# Fitting a nanobody to a TipAS antibiotic-recognition domain

A helical phenylalanine on the target meets side chains from two different loops of the starting binder. The target is a TipAS antibiotic-recognition domain-containing protein from Clostridium, and the binder is a 122-residue nanobody. All structures and binding outcomes here are computed predictions, not experimental measurements.

Target: MCPLLYTNTNNKEKWGDINQETSEIFKGFAELRNSDPGSEEVQELVRRWQKYITDNFYTCTNEILSGLGLMYVEDERFKENLDKNGEGTAKLMAEAIKIYCSK

Starting nanobody: QVQLVESGGGLVQPGGSLRLSCAASGFSTNILMLGWYRQAPGKQRELVARFGPIFPANYADSVKGRFTISGDNAKNTVYLQMNSLKPEDTAVYYCNAEGLGRGPRAYLYSYWGQGTQVTVSS

Computed backbone of the complex, before any changes:
């Protein structure tokens, strides 16, 4: 199965809308933005994020996830969206993903 | 290689509806953004709708409430449902995908279809 596209075209379900799981994940990163990126709490958020992408979009290997982490701080569109949850969210995500993918 | 092929354009009266399709093939697993852009004669290309893993569906103000972006994983197809069409919606509509490049730094590869003409005649 190719998870590139996920949709419900006839019921007004919004494919691109952030669901409750992503809201919890982003809030978690924001709350921990000054914490150790390698801590168990932060690393679990990365695992949940990788699973969310895999379940809803495409198989998110560690190679892909590593690239996403770089994009979250290097592309202003991604950085600004993530930092709406709290300044520093994108930075923590990027640092935590780097640690996660090095294991 | 990635190919995006739009279809579904045509001539329609004001107030009518069209559904654009964008068939995707050759995708890698790195697609971050999918969207629709349009370009009217003499104007710059503008975003109509897009979405991806960290972006909720985002619409130009001029089309909010009238247009809906969606997709079908089984068909690898992205749709733009256009309702309550107006003459100012007349444009060539382009499907766009942005994918993440491989390597030590982030880079977006951008893929475009050839476009499909939508004409809303008065």
């Amino acid at each position: 199965m190719c998870p590139l596209l996920y949709t419900n075209t006839n019921n007004k379900e919004k494919w691109g809308d952030i669901n409750q799981e992503t809201s919890e994940i982003f809030k978690g990163f924001a709350e921990l933005r000054n914490s150790d990126p390698g801590s168990e709490e932060v690393q679990e958020l990365v695992r949940r994020w990788q699973k969310y992408i895999t379940d809803n979009f495409y198989t998110c290997t560690n190679e892909i996830l590593s690239g996403l982490g770089l994009m979250y701080v290097e592309d202003e569109r991604f950085k600004e969206n993530l930092d709406k949850n709290g300044e520093g969210t994108a930075k923590l995500m990027a640092e935590a993903i780097k640690i996660y993918c090095s294991k | 290689q990635v190919q995006l092929v739009e279809s579904g354009g045509g001539l329609v009266q004001p107030g009518g509806s069209l559904r654009l399709s964008c068939a995707a093939s050759g995708f890698s697993t790195n697609i971050l953004m999918l969207g629709w852009y349009r370009q009217a004669p003499g104007k710059q290309r503008e975003l109509v709708a897009r979405f991806g893993p960290i972006f909720p569906a985002n619409y130009a103000d001029s089309v909010k409430g009238r247009f809906t972006i969606s997709g079908d994983n089984a068909k690898n197809t992205v749709y733009l449902q256009m309702n309550s069409l107006k003459p100012e919606d007349t444009a060539v509509y382009y499907c766009n995908a942005e994918g993440l490049g491989r390597g030590p730094r982030a880079y977006l590869y951008s893929y475009w279809g050839q476009g499909t003409q939508v004409t809303v005649s008065s």

Numbering runs sequentially along each chain, with no antibody scheme, making that phenylalanine Phe78. Each variant is made from, and compared with, the working design, the best so far.

## L32I and R102L

Does the L32I/R102L variant show enhanced predicted affinity over the starting nanobody?

Result: Yes, enhanced. In CDR1, Ile32 keeps leucine's contacts with target Leu68 and Phe78 and adds Tyr58. In CDR3, Leu102 rests against target Glu63, giving up arginine's salt bridge. Binder Pro53 also gains target Ile53 and Tyr58. Broader packing may outweigh the lost charge pair, though neither mutation is tested alone. Both carry forward.

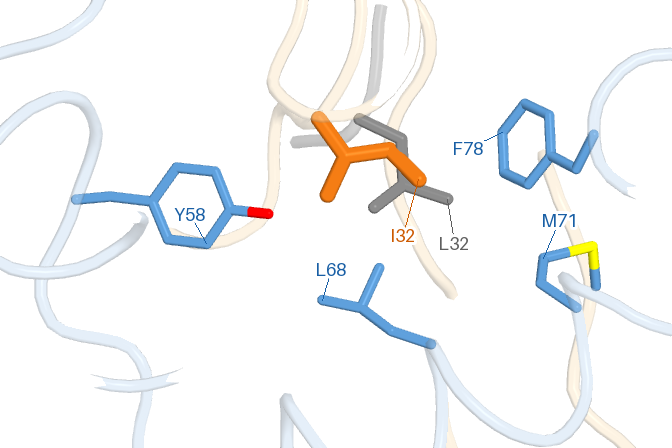
L32I, with the old side chain gray, the new one orange, and target Tyr58, Leu68, Met71 and Phe78 blue. In every panel, a dashed line is a polar contact in that particular model; the discussion ignores those that don't recur across predictions.

## F55G

Assume F55G is introduced. Is binding predicted to drop?

Result: Yes, steeply. Phe55 in CDR2 lies against target Arg77, Phe78 and Asn81. With glycine, the nanobody cannot be placed reliably, suggesting that the ring is an anchor. Phe55 stays.

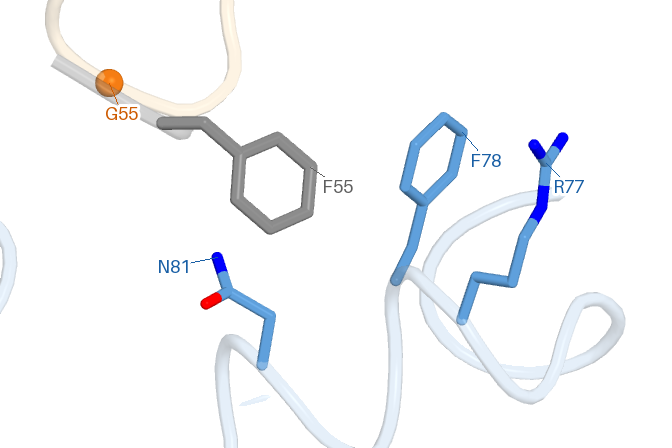
F55G beside target Arg77, Phe78 and Asn81.

## L100E

How should L100E rank against the working design in predicted binding?

Result: Far below it. Leu100 in CDR3 covers target Ile64, Gly67 and Leu68, whereas the glutamate variant yields no dependable binding geometry. Burying a carboxylate on this nonpolar patch probably costs too much. Leu100 stays.

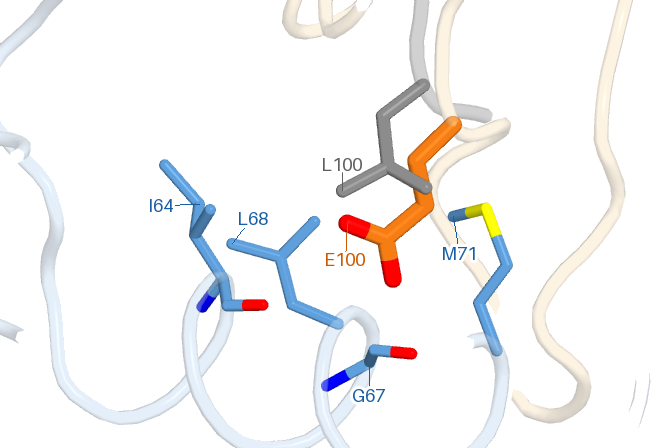
L100E beside target Ile64, Gly67, Leu68 and Met71.

## N30V and I54V

Does the N30V/I54V variant show enhanced predicted affinity?

Result: Yes, enhanced. Binder Asn30 only grazes target Ile64, while Val30 settles against both Ile64 and Tyr58, plausibly a better hydrophobic match. Shortening binder Ile54 to valine trades target Phe26 and Trp49 for Phe78, keeping Tyr72, Leu82 and a backbone hydrogen bond to Asn81. Either mutation could supply the gain, and both join the working design.

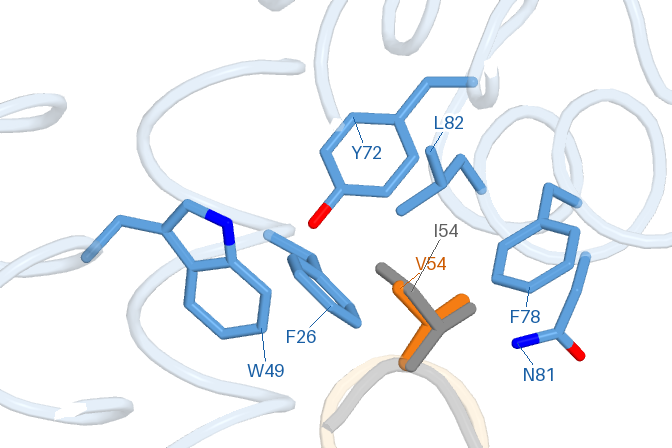
I54V among target Phe26, Trp49, Tyr72, Phe78, Asn81 and Leu82.

## F55G alongside Val30 and Val54

Assume F55G enters this updated design. Is binding predicted to drop?

Result: Yes, again steeply. Binder Gly55 makes a backbone hydrogen bond to target Asn81, but the ring's packing is gone, the nanobody shifts, and its Val54 loses its own bond to Asn81. A backbone contact seems a poor substitute for the ring, so Phe55 stays.

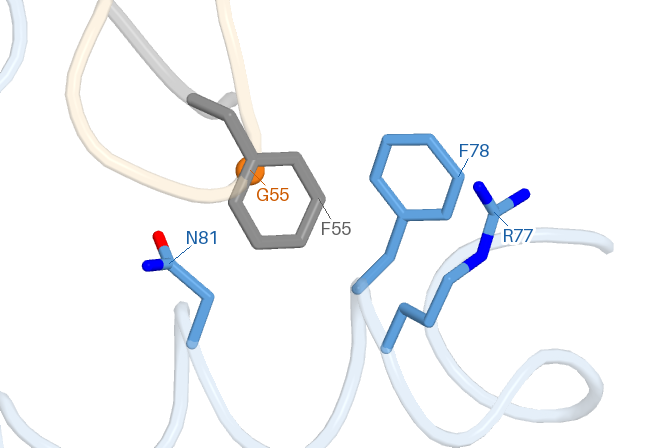
F55G with target Arg77, Phe78 and Asn81.

## G52S

Where should G52S rank in predicted binding?

Result: About level with the working design. Binder Gly52 brushes target Tyr6 and Phe57, and serine brushes Tyr6 and Phe78. The nanobody shifts, exchanging some contacts elsewhere without evident benefit. Gly52 is retained.

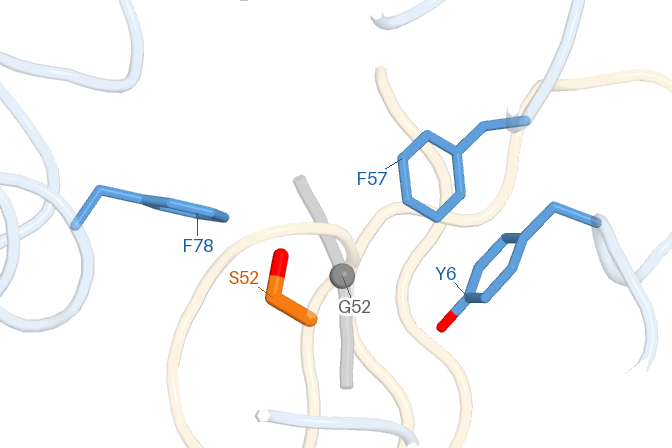
G52S near target Tyr6, Phe57 and Phe78.

## P56G

Does P56G enhance predicted affinity over the working design?

Result: Yes, it does. Pro56 in CDR2 leans on target Thr22, whereas glycine only skims Gly16 and Ile18. The contacts do not explain the gain, though a freer backbone might let the loop settle more comfortably. Gly56 carries forward.

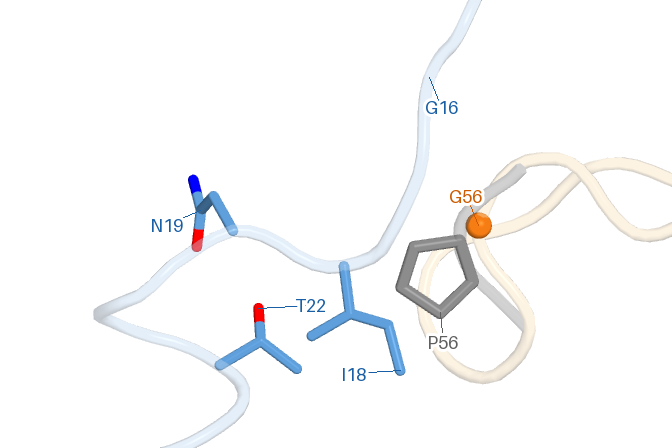
P56G near target Gly16, Ile18, Asn19 and Thr22.

## F27G

Suppose F27G is introduced. Is binding predicted to drop?

Result: No, it should stay about level. By now binder Phe27 merely grazes target Cys2, as glycine does Leu4. An aromatic ring so lightly engaged appears dispensable. The working design is unchanged.

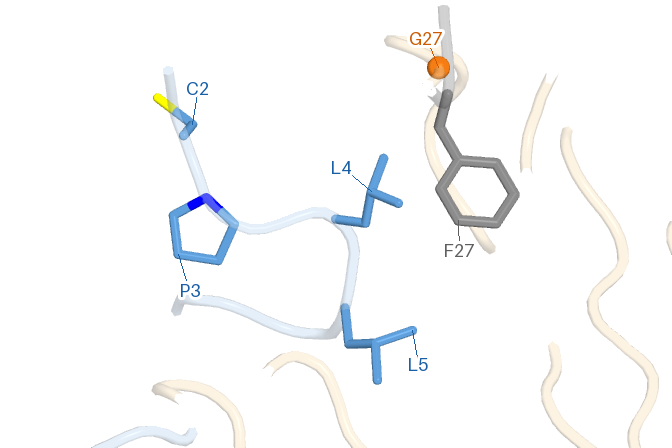
F27G near target Cys2, Pro3, Leu4 and Leu5.

## G52M and A57S

How should G52M/A57S rank in predicted binding?

Result: Below the working design. Binder Met52 reaches target Arg77 and Phe78, but binder Ser57 lacks alanine's backbone-to-backbone hydrogen bond with target Gly16. The nanobody moves, and its Ile32 loses target Tyr6, Tyr58 and Met71. New packing may come at the expense of the existing fit, though the two effects cannot be separated. Neither mutation is kept.

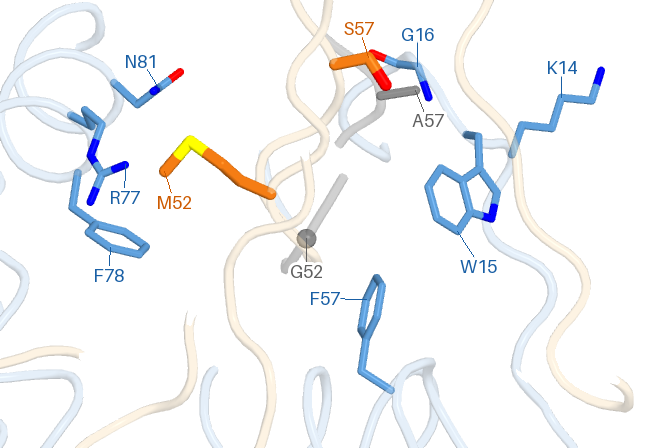
G52M and A57S with target Trp15, Gly16, Phe57, Arg77 and Phe78.

## I32T and L100S

Does the I32T/L100S variant show enhanced predicted affinity?

Result: No, diminished. Together, binder Ile32 and Leu100 cover target Tyr58, Ile64, Gly67, Leu68 and Met71. Their replacements scarcely reach Leu68. Smaller, polar side chains probably leave this hydrophobic surface poorly covered. Both mutations are dropped.

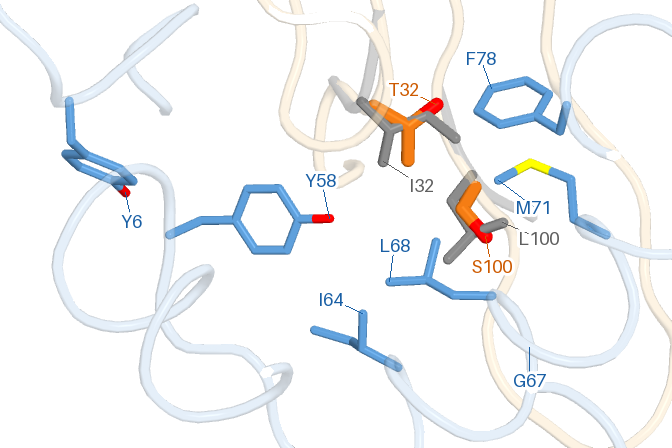
I32T and L100S with target Tyr58, Ile64, Gly67, Leu68 and Met71.

## P104F

Assume P104F is introduced. Is binding predicted to fall?

Result: No, it is expected to hold about steady. Pro104 in CDR3 hardly meets target Leu70, and phenylalanine finds no lasting partner, so its extra surface apparently goes unused. Pro104 remains.

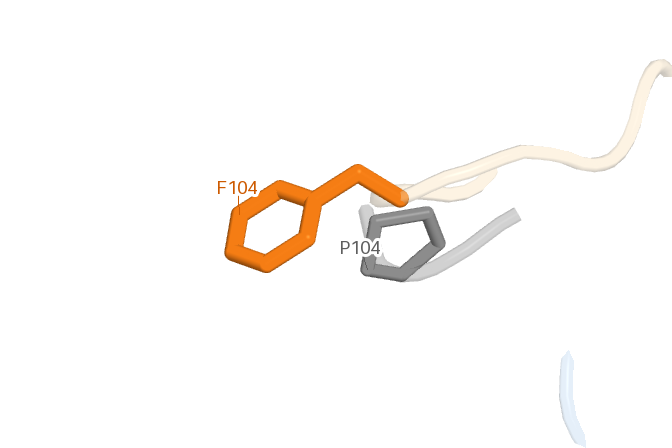
P104F, with no target residue close enough to draw.

## I32V and V54W

Where should I32V/V54W rank in predicted binding?

Result: Below the working design. Binder Trp54 adds target Phe26, Leu68 and Met71 and hydrogen-bonds to Tyr72. However, binder Val32 gains target Phe78 while losing Tyr6, Tyr58 and Leu68, and binder Pro53 loses target Trp49 and Ile53. Tryptophan may crowd its neighbours, valine may be too short, or both. Neither is kept.

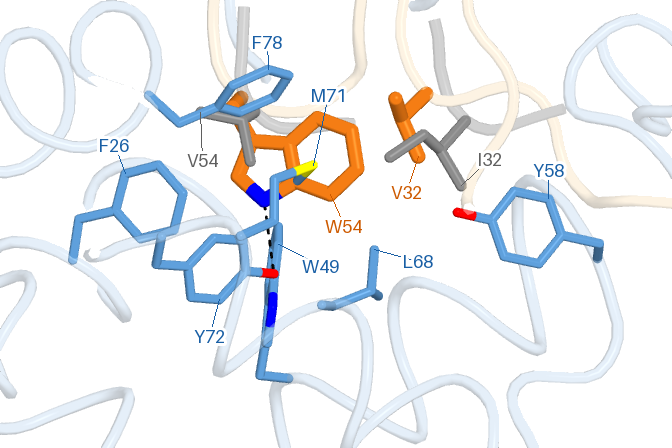
I32V and V54W among target Phe26, Trp49, Tyr58, Leu68, Met71, Tyr72 and Phe78.

## I31D and E98L

Does the I31D/E98L variant show enhanced predicted affinity?

Result: No, diminished. Binder Asp31 gains a backbone hydrogen bond to target Tyr6, which isoleucine only brushes. Binder Leu98 meets target Phe78 but forfeits glutamate's salt bridge to Arg77. That loss is a plausible cause, though the paired mutations leave it unproven. Both are discarded.

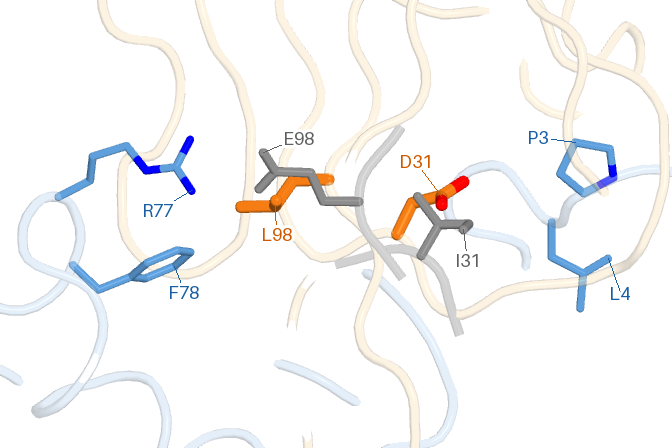
I31D and E98L with target Pro3, Leu4, Arg77 and Phe78.

## S28P and F51G

Suppose S28P and F51G are introduced. Is binding predicted to drop?

Result: Yes, sharply. Binder position 28 has no stable target contact either way. Binder Phe51 nestles among target Tyr6, Trp15 and Phe57, while glycine barely reaches Trp15. Emptying this aromatic cluster is the likelier cause, although proline could also strain CDR1. Neither carries forward.

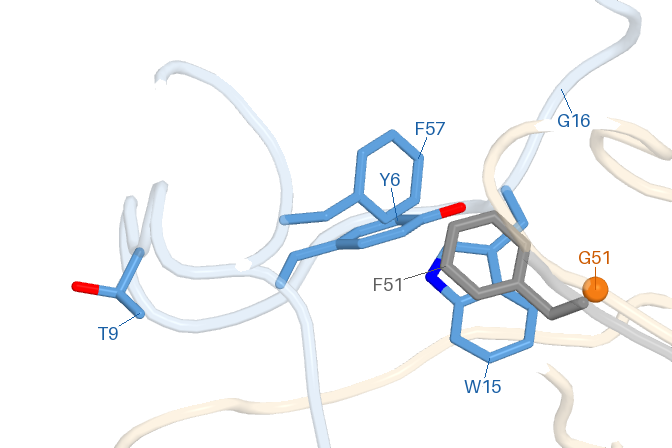
F51G among target Tyr6, Thr9, Trp15, Gly16 and Phe57.

## A106V

How should A106V rank in predicted binding?

Result: Roughly level with the working design. Binder Ala106 touches target Leu70, Met71 and Glu74, while valine touches Gly67 and Leu70. Either small nonpolar side chain seems acceptable on this helix. Ala106 stays.

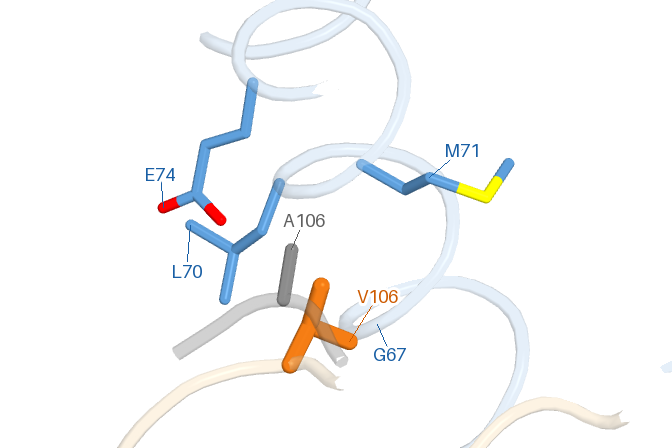
A106V beside target Gly67, Leu70, Met71 and Glu74.

## L34W

Does L34W enhance predicted affinity?

Result: No, it is comparable. Binder Trp34 keeps leucine's contacts with target Leu5 and Tyr6 but loses Trp15, so the extra bulk brings no apparent advantage. As with A106V, binder Ile32 loses its backbone hydrogen bond to target Tyr6, suggesting that this bond is not essential. Leu34 stays.

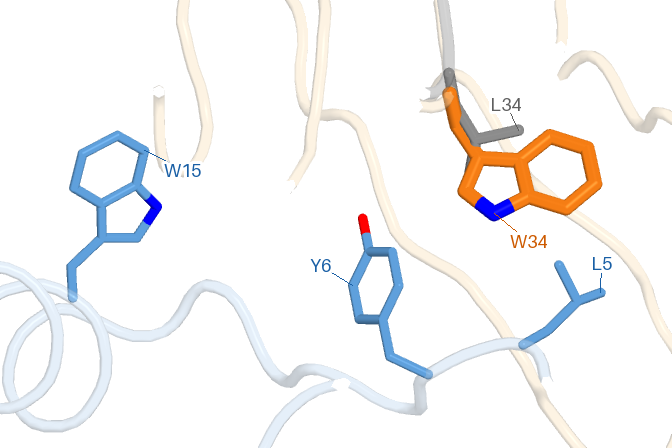
L34W beside target Leu5, Tyr6 and Trp15.

## The resulting design

The best design overall carries N30V, L32I, I54V, P56G and R102L. It ranks far above the start in predicted binding, and its interface is modelled with confidence.

Final nanobody: QVQLVESGGGLVQPGGSLRLSCAASGFSTVIIMLGWYRQAPGKQRELVARFGPVFGANYADSVKGRFTISGDNAKNTVYLQMNSLKPEDTAVYYCNAEGLGLGPRAYLYSYWGQGTQVTVSS

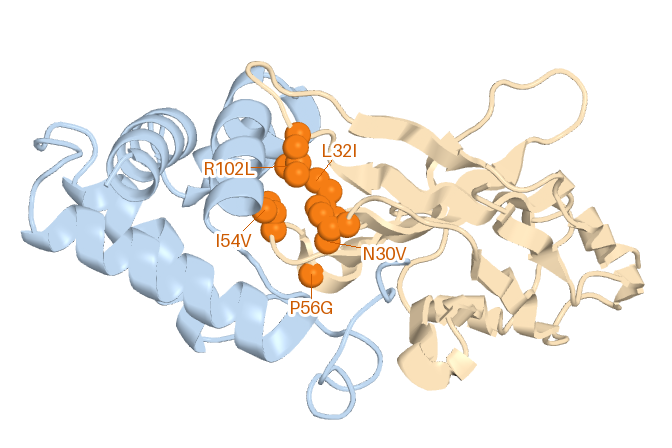
The final complex, with the target pale blue, the binder pale orange, and side chains that differ from the start as orange spheres.

## What does this target want from a binder?

The predictions favor a closely fitted, mostly hydrophobic surface. The clearest evidence is for an aromatic ring at binder position 55, against target Arg77, Phe78 and Asn81, and a nonpolar side chain at binder position 100, over target Ile64, Gly67 and Leu68. Glycine is preferred to proline at binder position 56.

Paired mutations lend less direct support to binder Phe51 in the target's aromatic cluster, to the branched aliphatic binder residues Val30, Ile32, Val54 and Leu102, and to binder Glu98 opposite target Arg77.

On the binder, the predictions disfavor stripping away well-packed rings, putting charged or small polar groups against the hydrophobic patch and, more tentatively, adding bulk at positions 52 and 54. The larger side chains tried at 34, 104 and 106 bring no predicted gain, so fit appears to matter more than size.